# Reshaping a nanobody against a YbgC/FadM thioesterase

The surface this nanobody covers combines beta strands, lysine-rich loops and one side of a helix. It belongs to a YbgC/FadM family acyl-CoA thioesterase from Pseudomonadota. Every structure and binding effect here is computed, not measured.

Target: MNTEIKVYYEDTDASERVYYANYLKFLERGRTDYLYNLGFTHKNILAKYKFYFVVKNCKIDYIKPAYFEDTLKITTKIINISKVKILFHQQIKKKEELLVDSEILITPVFFNGKIAKIPNEMLEKFST

Starting nanobody: QVQLVESGGGLVQAGGSLRLSCAASGFTSDDLEFHWYRQAPGKEREWVAAIDKEDGSTHYADSVKGRFTISRDNAKNTVYLQMNSLKPEDTAVYYCNVLEIDDDGDYEDYWGQGTQVTVSA

Here is the predicted structure of the unmutated complex.
Amino acid sequence: MNTEIKVYYEDTDASERVYYANYLKFLERGRTDYLYNLGFTHKNILAKYKFYFVVKNCKIDYIKPAYFEDTLKITTKIINISKVKILFHQQIKKKEELLVDSEILITPVFFNGKIAKIPNEMLEKFST
Amino acid sequence: QVQLVESGGGLVQAGGSLRLSCAASGFTSDDLEFHWYRQAPGKEREWVAAIDKEDGSTHYADSVKGRFTISRDNAKNTVYLQMNSLKPEDTAVYYCNVLEIDDDGDYEDYWGQGTQVTVSA
Repeated sequence: MNTEIKVYYEDTDASERVYYANYLKFLERGRTDYLYNLGFTHKNILAKYKFYFVVKNCKIDYIKPAYFEDTLKITTKIINISKVKILFHQQIKKKEELLVDSEILITPVFFNGKIAKIPNEMLEKFST
Repeated sequence: QVQLVESGGGLVQAGGSLRLSCAASGFTSDDLEFHWYRQAPGKEREWVAAIDKEDGSTHYADSVKGRFTISRDNAKNTVYLQMNSLKPEDTAVYYCNVLEIDDDGDYEDYWGQGTQVTVSA
């Protein structure tokens, strides 16, 4: 799954590079588009199943910087699936050049903080 | 105490097959997910496949789909990984992992010691 992001002023620091923390926002948009492509929204998941996803762990390698007005491609793949956690492999590229390489672990939770279990009907869609 | 014992590793030529086993004991929860992971030299551990103990649903990493099959024998508390059409890039230490899940959805990982699979050209 690919997501296209344009770098705006708000994404950059004084060096005109993307501030490192803002790559997390770009990665989140990639995961959201991944859900949309499978026919899910955060709203319909919460309404139907009463849980939402939280990020439990991030591993991020910052290889090369992105700059103001760059066009970036975010690639998103699932590399581990379970009813209590999903691990994504996400990369940020400029054309063919790799800028960021990451693994993002998400977990489903109810509002009370307890871990939810992803229904098999959802897991099946993530697996295809 | 929880124990996981892998077996079935070995040396095989490309295109060959191996069957790995993971014998599990000491779990008190019925809500178990069995996973296989592998770690090639100089690489991070990667997920391979999963099976739910109760409903038998299975999931696979893209790199092994169509070649590997995970299965269970609940009477023996054993999970298998049938590996067909093996490639040199499948060479790794293969680890059994169990996710023991409680009624609140909290979970704990347990790991076996690993079994070596070597696929020669």

Numbering is sequential along each chain and follows no antibody scheme. Each candidate makes its changes to the template, the best nanobody so far, and is compared with it.

## 1. H59->F and I101->T

H59 in CDR2 rests on target I81 and L123 and hydrogen-bonds to S127. I101 in CDR3 lies against target K83 and V84. If we swap in both changes, does the binder hold on any differently?

Result: Yes, it is predicted to lose much of its hold. No reliable pose emerges, so contacts cannot explain the drop, and neither change can be singled out.

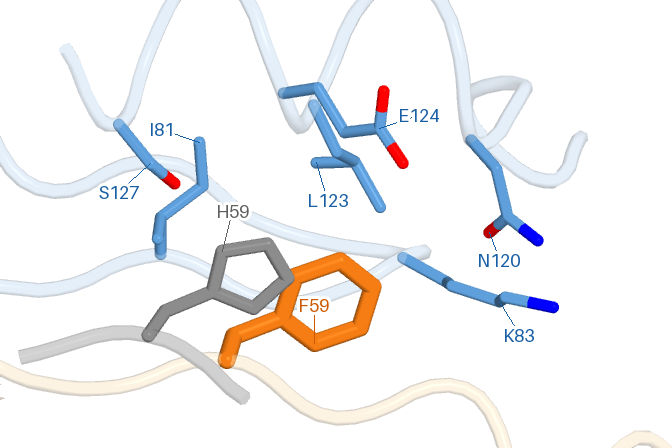
H59->F near target I81, L123 and S127, with the old side chain gray, the new one orange and target residues blue. Throughout, dashed lines are the polar contacts of just the one model drawn; the text follows the consensus of the predictions, so the two can differ.

## 2. D31->E

D31 in CDR1 forms salt bridges with target K83 and K117. Is a colleague right that this candidate binds more poorly than the template?

Result: Yes, predicted binding is far poorer, and the pose is uncertain. Glutamate keeps the charge but adds a carbon, so the shorter reach of aspartate may matter between these lysines.

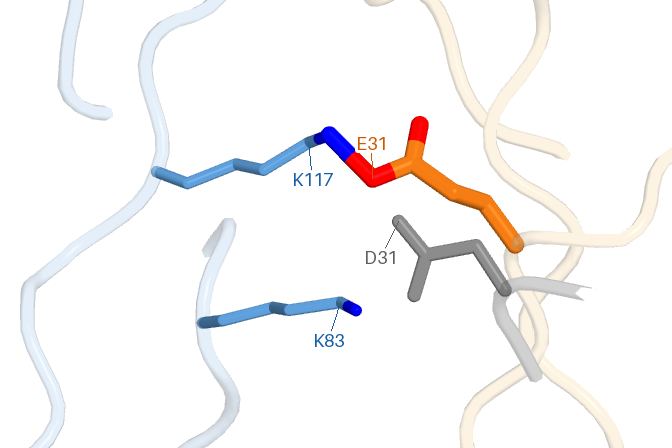
D31->E with target K83 and K117.

## 3. L99->E

L99 in CDR3 leans against target K85. Real talk, is this change bad news for binding?

Result: Yes, modelled binding suffers. E99 gains a salt bridge to target K85 and a hydrogen bond to S82, and a few contacts form elsewhere. However, binder E33 loses its own bond to S82, and binder D104 lets go of target K114. Sheltering a carboxylate where leucine sits may cost more than the new bonds return.

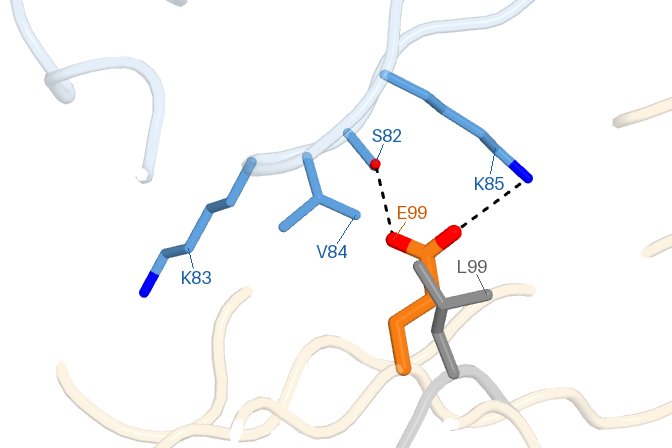
L99->E beside target S82, V84 and K85.

## 4. S57->V, L99->F and D104->I

S57 in CDR2 only grazes target N120. In CDR3, L99 meets target K85, and D104 lies against target K114 in a salt bridge. After these changes, does the binder bind more or less avidly?

Result: Much less avidly, the prediction suggests, with no trustworthy pose. A rigid ring at 99 might crowd its neighbours, but any of the three changes could be responsible.

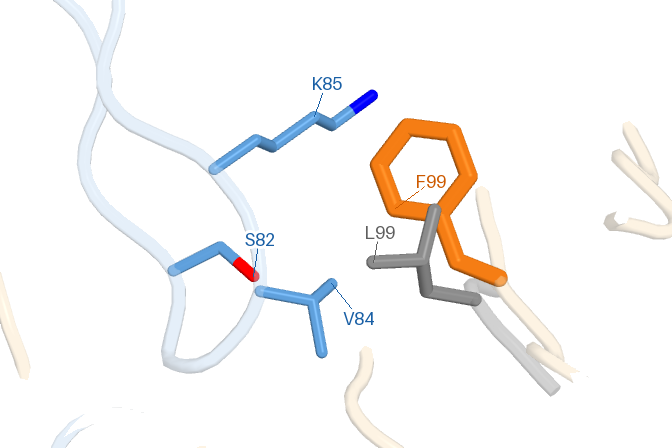
L99->F overlaid on the template's pose, near target S82, V84 and K85.

## 5. D52->W and D104->N

D52 in CDR2 makes a salt bridge with target K83, and D104 makes one with target K114. Are the changes tolerated without loss of affinity?

Result: Yes, and predicted affinity even improves, so this becomes the template. W52 spreads over target S82, K83 and L123 and hydrogen-bonds to N120, while N104 makes a backbone-to-backbone hydrogen bond with target I115. Some contacts disappear, including the bond from binder H59 to target S127. A broad ring linking strand and helix may outweigh exposed salt bridges, though the two changes share the credit.

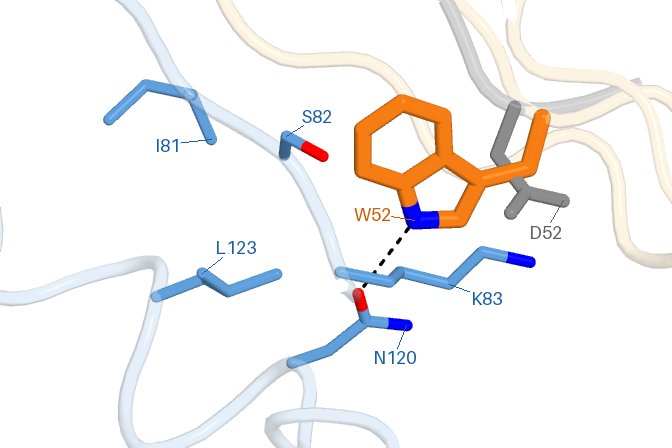
D52->W among target S82, K83, N120 and L123.

## 6. D30->S, I101->T and D109->Q

D30 in CDR1 has no lasting target contact. In CDR3, I101 now rests on target V84, and D109 forms a salt bridge with target K85. With these swapped in, does the binder grip any differently?

Result: Yes, its predicted grip is far weaker. Two negative charges leave a binder facing many lysines, which might matter, but without a dependable pose the cause stays open.

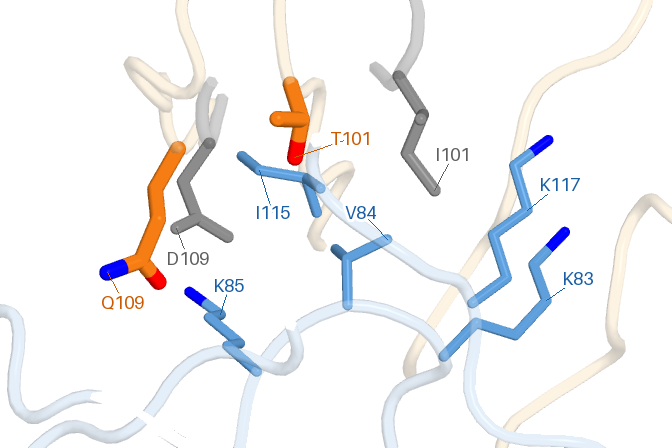
I101->T and D109->Q overlaid on the template's pose, near target V84 and K85.

## 7. E54->D, G105->L and D106->M

E54 in CDR2 pairs with target K83. In CDR3, G105 brushes target V84 and I115, and D106 brushes I115. Is it true, as a colleague thinks, that this candidate binds more poorly?

Result: No, computed binding is comparable, and the template stays. D54 pairs with target K83 and K117. L105 settles against target G113, K114 and I115 and makes a backbone hydrogen bond to K56, while M106 still only skims I115. The added contacts bring no clear net benefit.

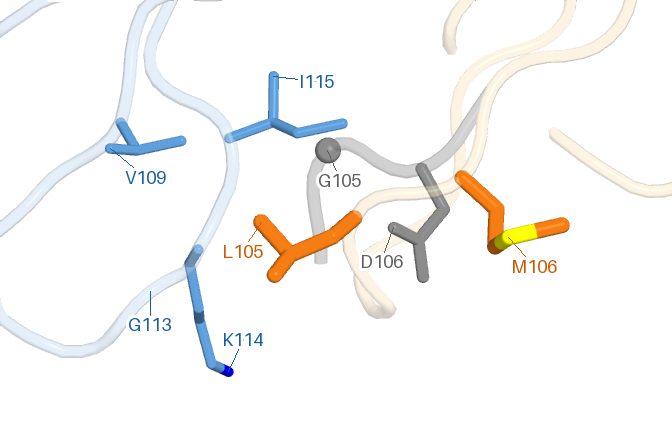
G105->L and D106->M near target G113, K114 and I115, with the old binder overlaid on the new pose.

## 8. E33->N and L99->V

E33 in CDR1 fits against target S82 and K83, hydrogen-bonding to S82 and the K83 backbone. L99 still meets target K85. Frankly, is this pair bad news?

Result: Yes, predicted binding suffers badly, and no convincing pose remains. Both replacements are shorter and may fall short of the target, though their effects cannot be separated.

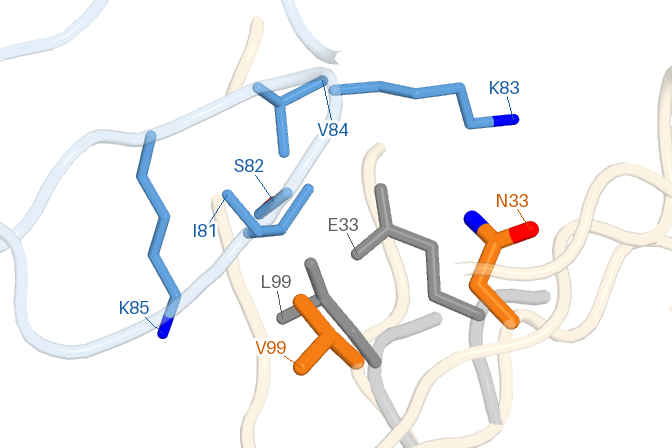
E33->N and L99->V overlaid on the template's pose, beside target S82, K83 and K85.

## 9. G105->K

G105 in CDR3 makes only glancing contact with target V84 and I115. After this change, is binding more or less avid?

Result: More avid, according to the prediction, and this becomes the template. K105 itself hardly reaches target I115, but binder L99 now rests on target V84, binder N104 hydrogen-bonds to target K114, and binder D106 pairs with target K56. The benefit seems indirect, perhaps through a different loop shape. Simply losing glycine may not be enough, since the candidate carrying leucine here shows no clear gain.

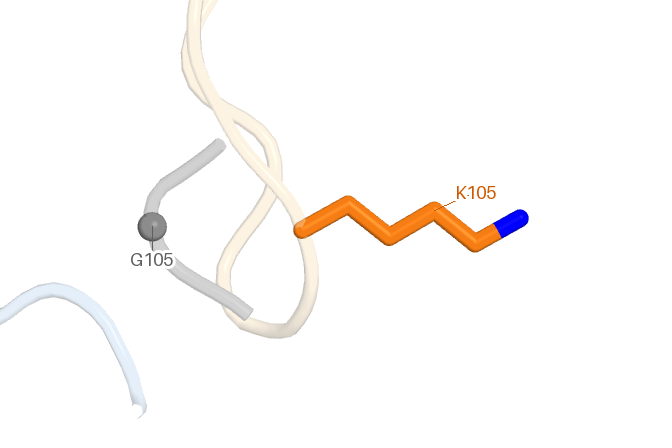
G105->K with the old binder overlaid on the new pose and no target residue close enough to draw.

## 10. L99->D and D103->E

In CDR3, L99 now lies against target V84 and K85, while D103 skims target K114 and I115. Does affinity survive these changes?

Result: No, much of the predicted affinity is lost, and the pose is unresolved. As with glutamate, an acid at 99 may suit this spot poorly, although the change at 103 could contribute.

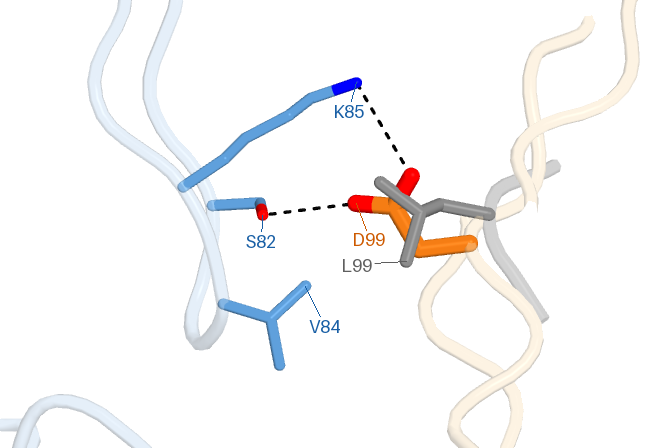
L99->D near target S82, V84 and K85.

## 11. D106->N, Y107->G and D109->N

In CDR3, D106 and D109 form salt bridges with target K56 and K85, respectively. Y107 covers target V84, K85 and I115. If we swap all three, does the binder hold on any differently?

Result: Yes, it is expected to hold far less well, and it has no settled pose. Removing the tyrosine ring probably leaves a nonpolar patch bare, but two charges go with it, so the blame is uncertain.

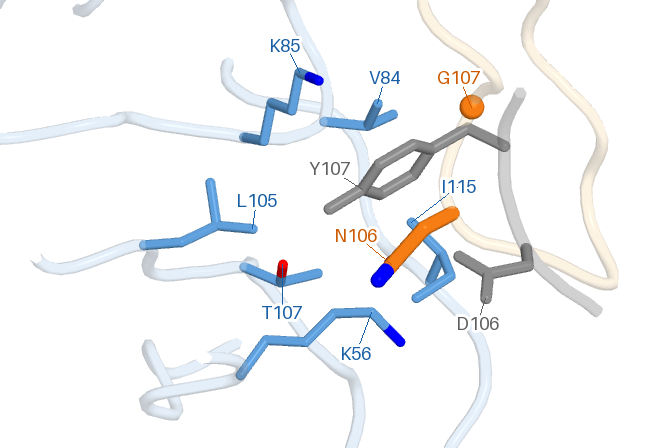
Y107->G and D106->N near target K56, V84, K85 and I115.

## 12. H59->M and Y107->E

H59 in CDR2 sits on target I81 and L123, and Y107 in CDR3 on target V84, K85 and I115. Would a colleague be right to expect poorer binding?

Result: Yes, predicted binding is much poorer, with no credible pose. Glutamate could pair with the lysine but would be a poor cover for valine and isoleucine. The methionine's part is unknown.

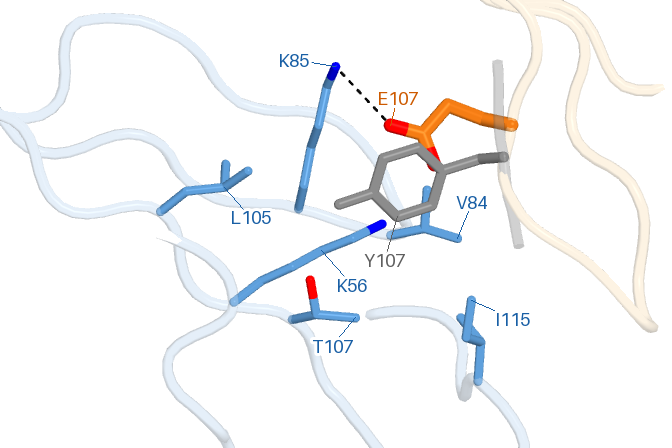
Y107->E facing target V84, K85 and I115.

## 13. H59->F, I101->T and D109->Q

H59 contacts target I81 and L123, I101 contacts target V84, and D109 has its salt bridge to target K85. Real talk, is this trio bad news?

Result: No, good news: predicted binding rises, and this becomes the template. F59 lies against target I81, L123 and E124, T101 keeps V84, and Q109 hydrogen-bonds to K85. Among other shifts, framework E44 gains a salt bridge to target K59, while binder E54 loses one to target K117.

Phenylalanine plausibly suits the nonpolar patch, but no change is isolated. All three also appear in candidates 1 or 6, which fare far worse, so their value seems to depend on the surrounding sequence.

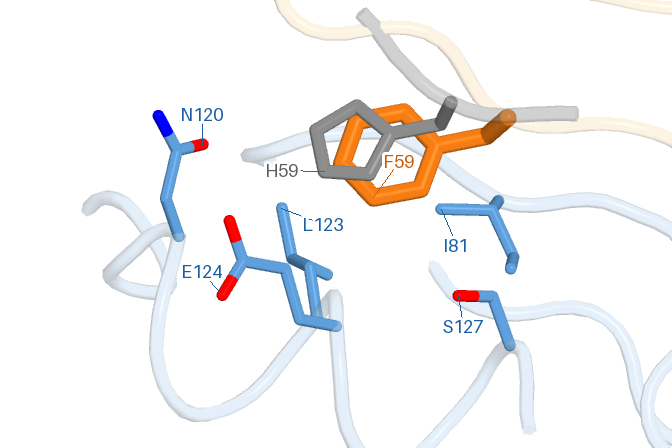
H59->F against target I81, L123 and E124.

## 14. Y107->R

Y107 in CDR3 still covers target V84, K85 and I115. With arginine there, does the binder bind more or less avidly?

Result: Far less avidly, the modelling suggests, and no pose is reliable. This lone change shows that the position matters. Given the glycine and glutamate candidates, the likely problem is losing the ring, perhaps compounded by positive charge beside target K85.

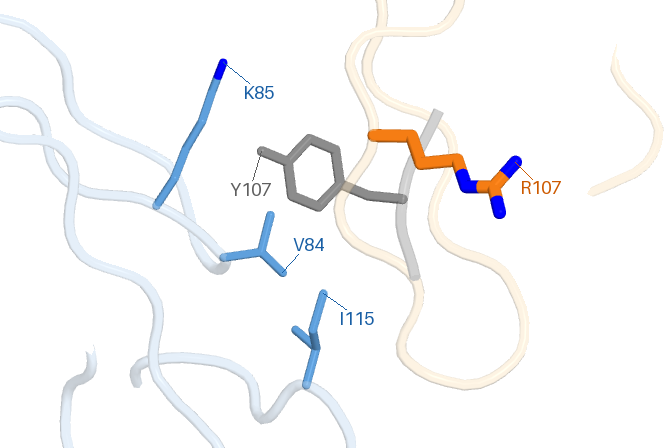
Y107->R overlaid on the template's pose, near target V84, K85 and I115.

## 15. E33->Q, W52->E and N104->W

E33 hydrogen-bonds to target S82 and the K83 backbone. W52 spans target S82, K83 and L123 and bonds to N120, while N104 now just brushes target K114. Are these changes tolerated?

Result: No, predicted affinity falls steeply, leaving the pose in doubt. Losing the charge at 33 and the ring at 52 may loosen the hold on target S82 and K83, though the added bulk at 104 could also hurt.

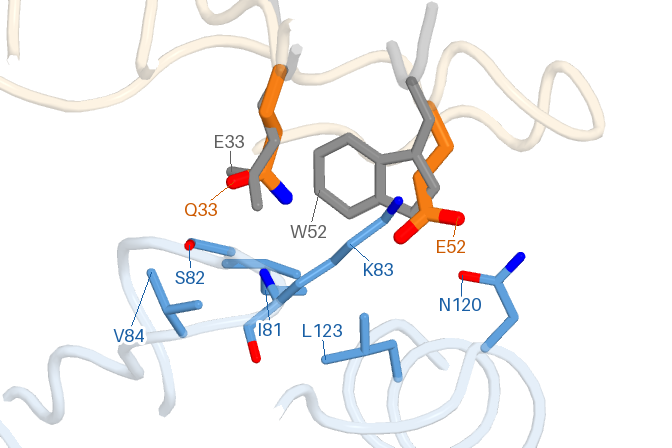
W52->E and E33->Q overlaid on the template's pose, around target S82, K83, N120 and L123.

## 16. D55->Y and D106->W

D55 in CDR2 hydrogen-bonds to target N120, and D106 in CDR3 now only grazes target I115. If we swap in both aromatics, does the hold change?

Result: Yes, the predicted hold weakens. Y55 rests on target N120 without the hydrogen bond, and W106 lies on target T107, V109 and I115. Framework Y37 loses its packing against target N80. The extra surface may not repay the lost bond and two acidic groups near a lysine-rich face.

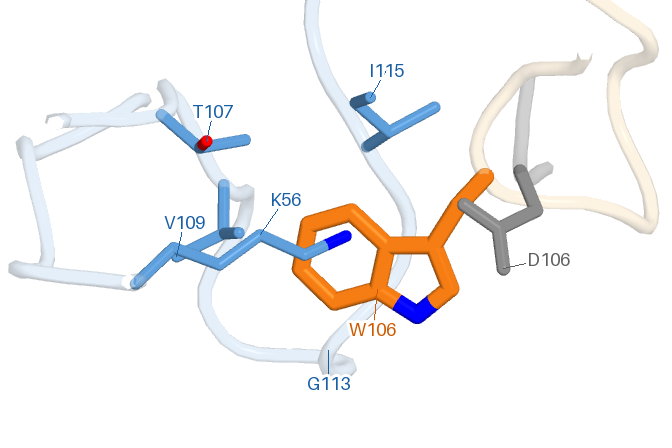
D106->W near target T107, V109 and I115.

## 17. L99->I and T101->I

L99 and T101 in CDR3 both rest on target V84. Is it true, as a colleague suspects, that this candidate binds more poorly?

Result: Yes, the prediction sides with the colleague. I101 reaches target K83 and V84, but I99 only skims target S82, V84 and K85, and framework Y37 again loses packing on target N80. Isoleucine branches closer to the backbone than leucine and may fit less well at 99, though neither change is tested alone.

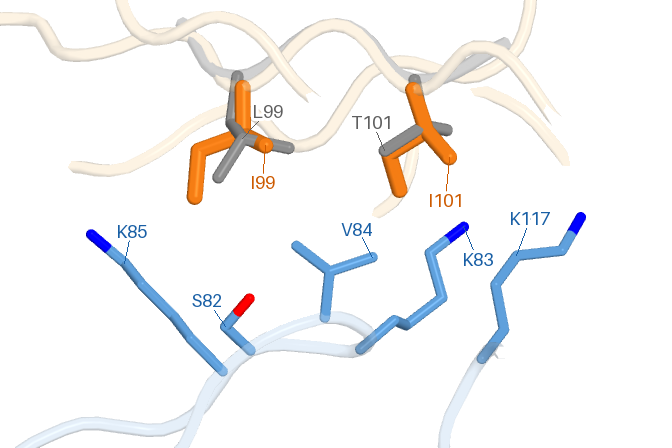
T101->I and L99->I near target K83, V84 and K85.

## What this target wants

The best design is candidate 13, which carries D52->W, H59->F, I101->T, D104->N, G105->K and D109->Q. It is predicted to bind far better than the starting nanobody, and its modelled interface is confident.

Final nanobody: QVQLVESGGGLVQAGGSLRLSCAASGFTSDDLEFHWYRQAPGKEREWVAAIWKEDGSTFYADSVKGRFTISRDNAKNTVYLQMNSLKPEDTAVYYCNVLETDDNKDYEQYWGQGTQVTVSA

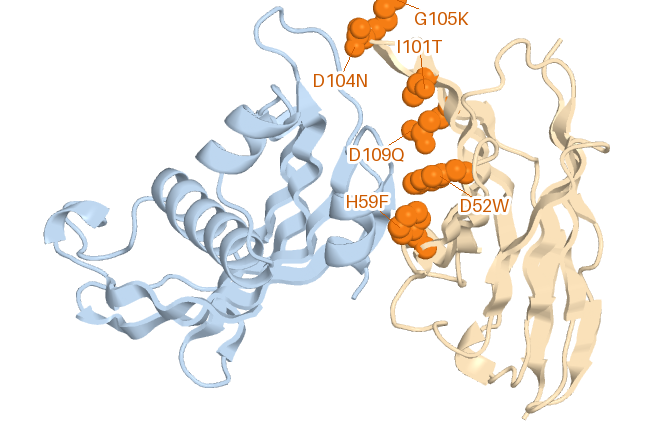
The final complex, with the target pale blue, the binder pale orange and side chains that differ from the start as orange spheres.

The predictions favor an interface centred on target I81 through K85, with aromatic rings at three binder positions. W52 and F59 link this stretch to L123 on the target's helix, and Y107 covers target V84, K85 and I115. Binder position 99 does best as leucine, beside target V84. The case is strongest for Y107 and L99, since W52 and F59 arrive with other changes.

Around this core, the models favor well-placed polar groups: a short acid at binder 31 for target K83 and K117, glutamate at 33 for target S82 and the K83 backbone, and aspartate at 55 for target N120. Lysine at binder 105 seems to help indirectly, while T101, N104 and Q109 are supported only in combination.

The predictions argue against lengthening binder D31, replacing Y107, or putting an acid at 99. They also caution against adding salt bridges or bulk for their own sake, because extra contacts on this surface do not reliably improve computed binding.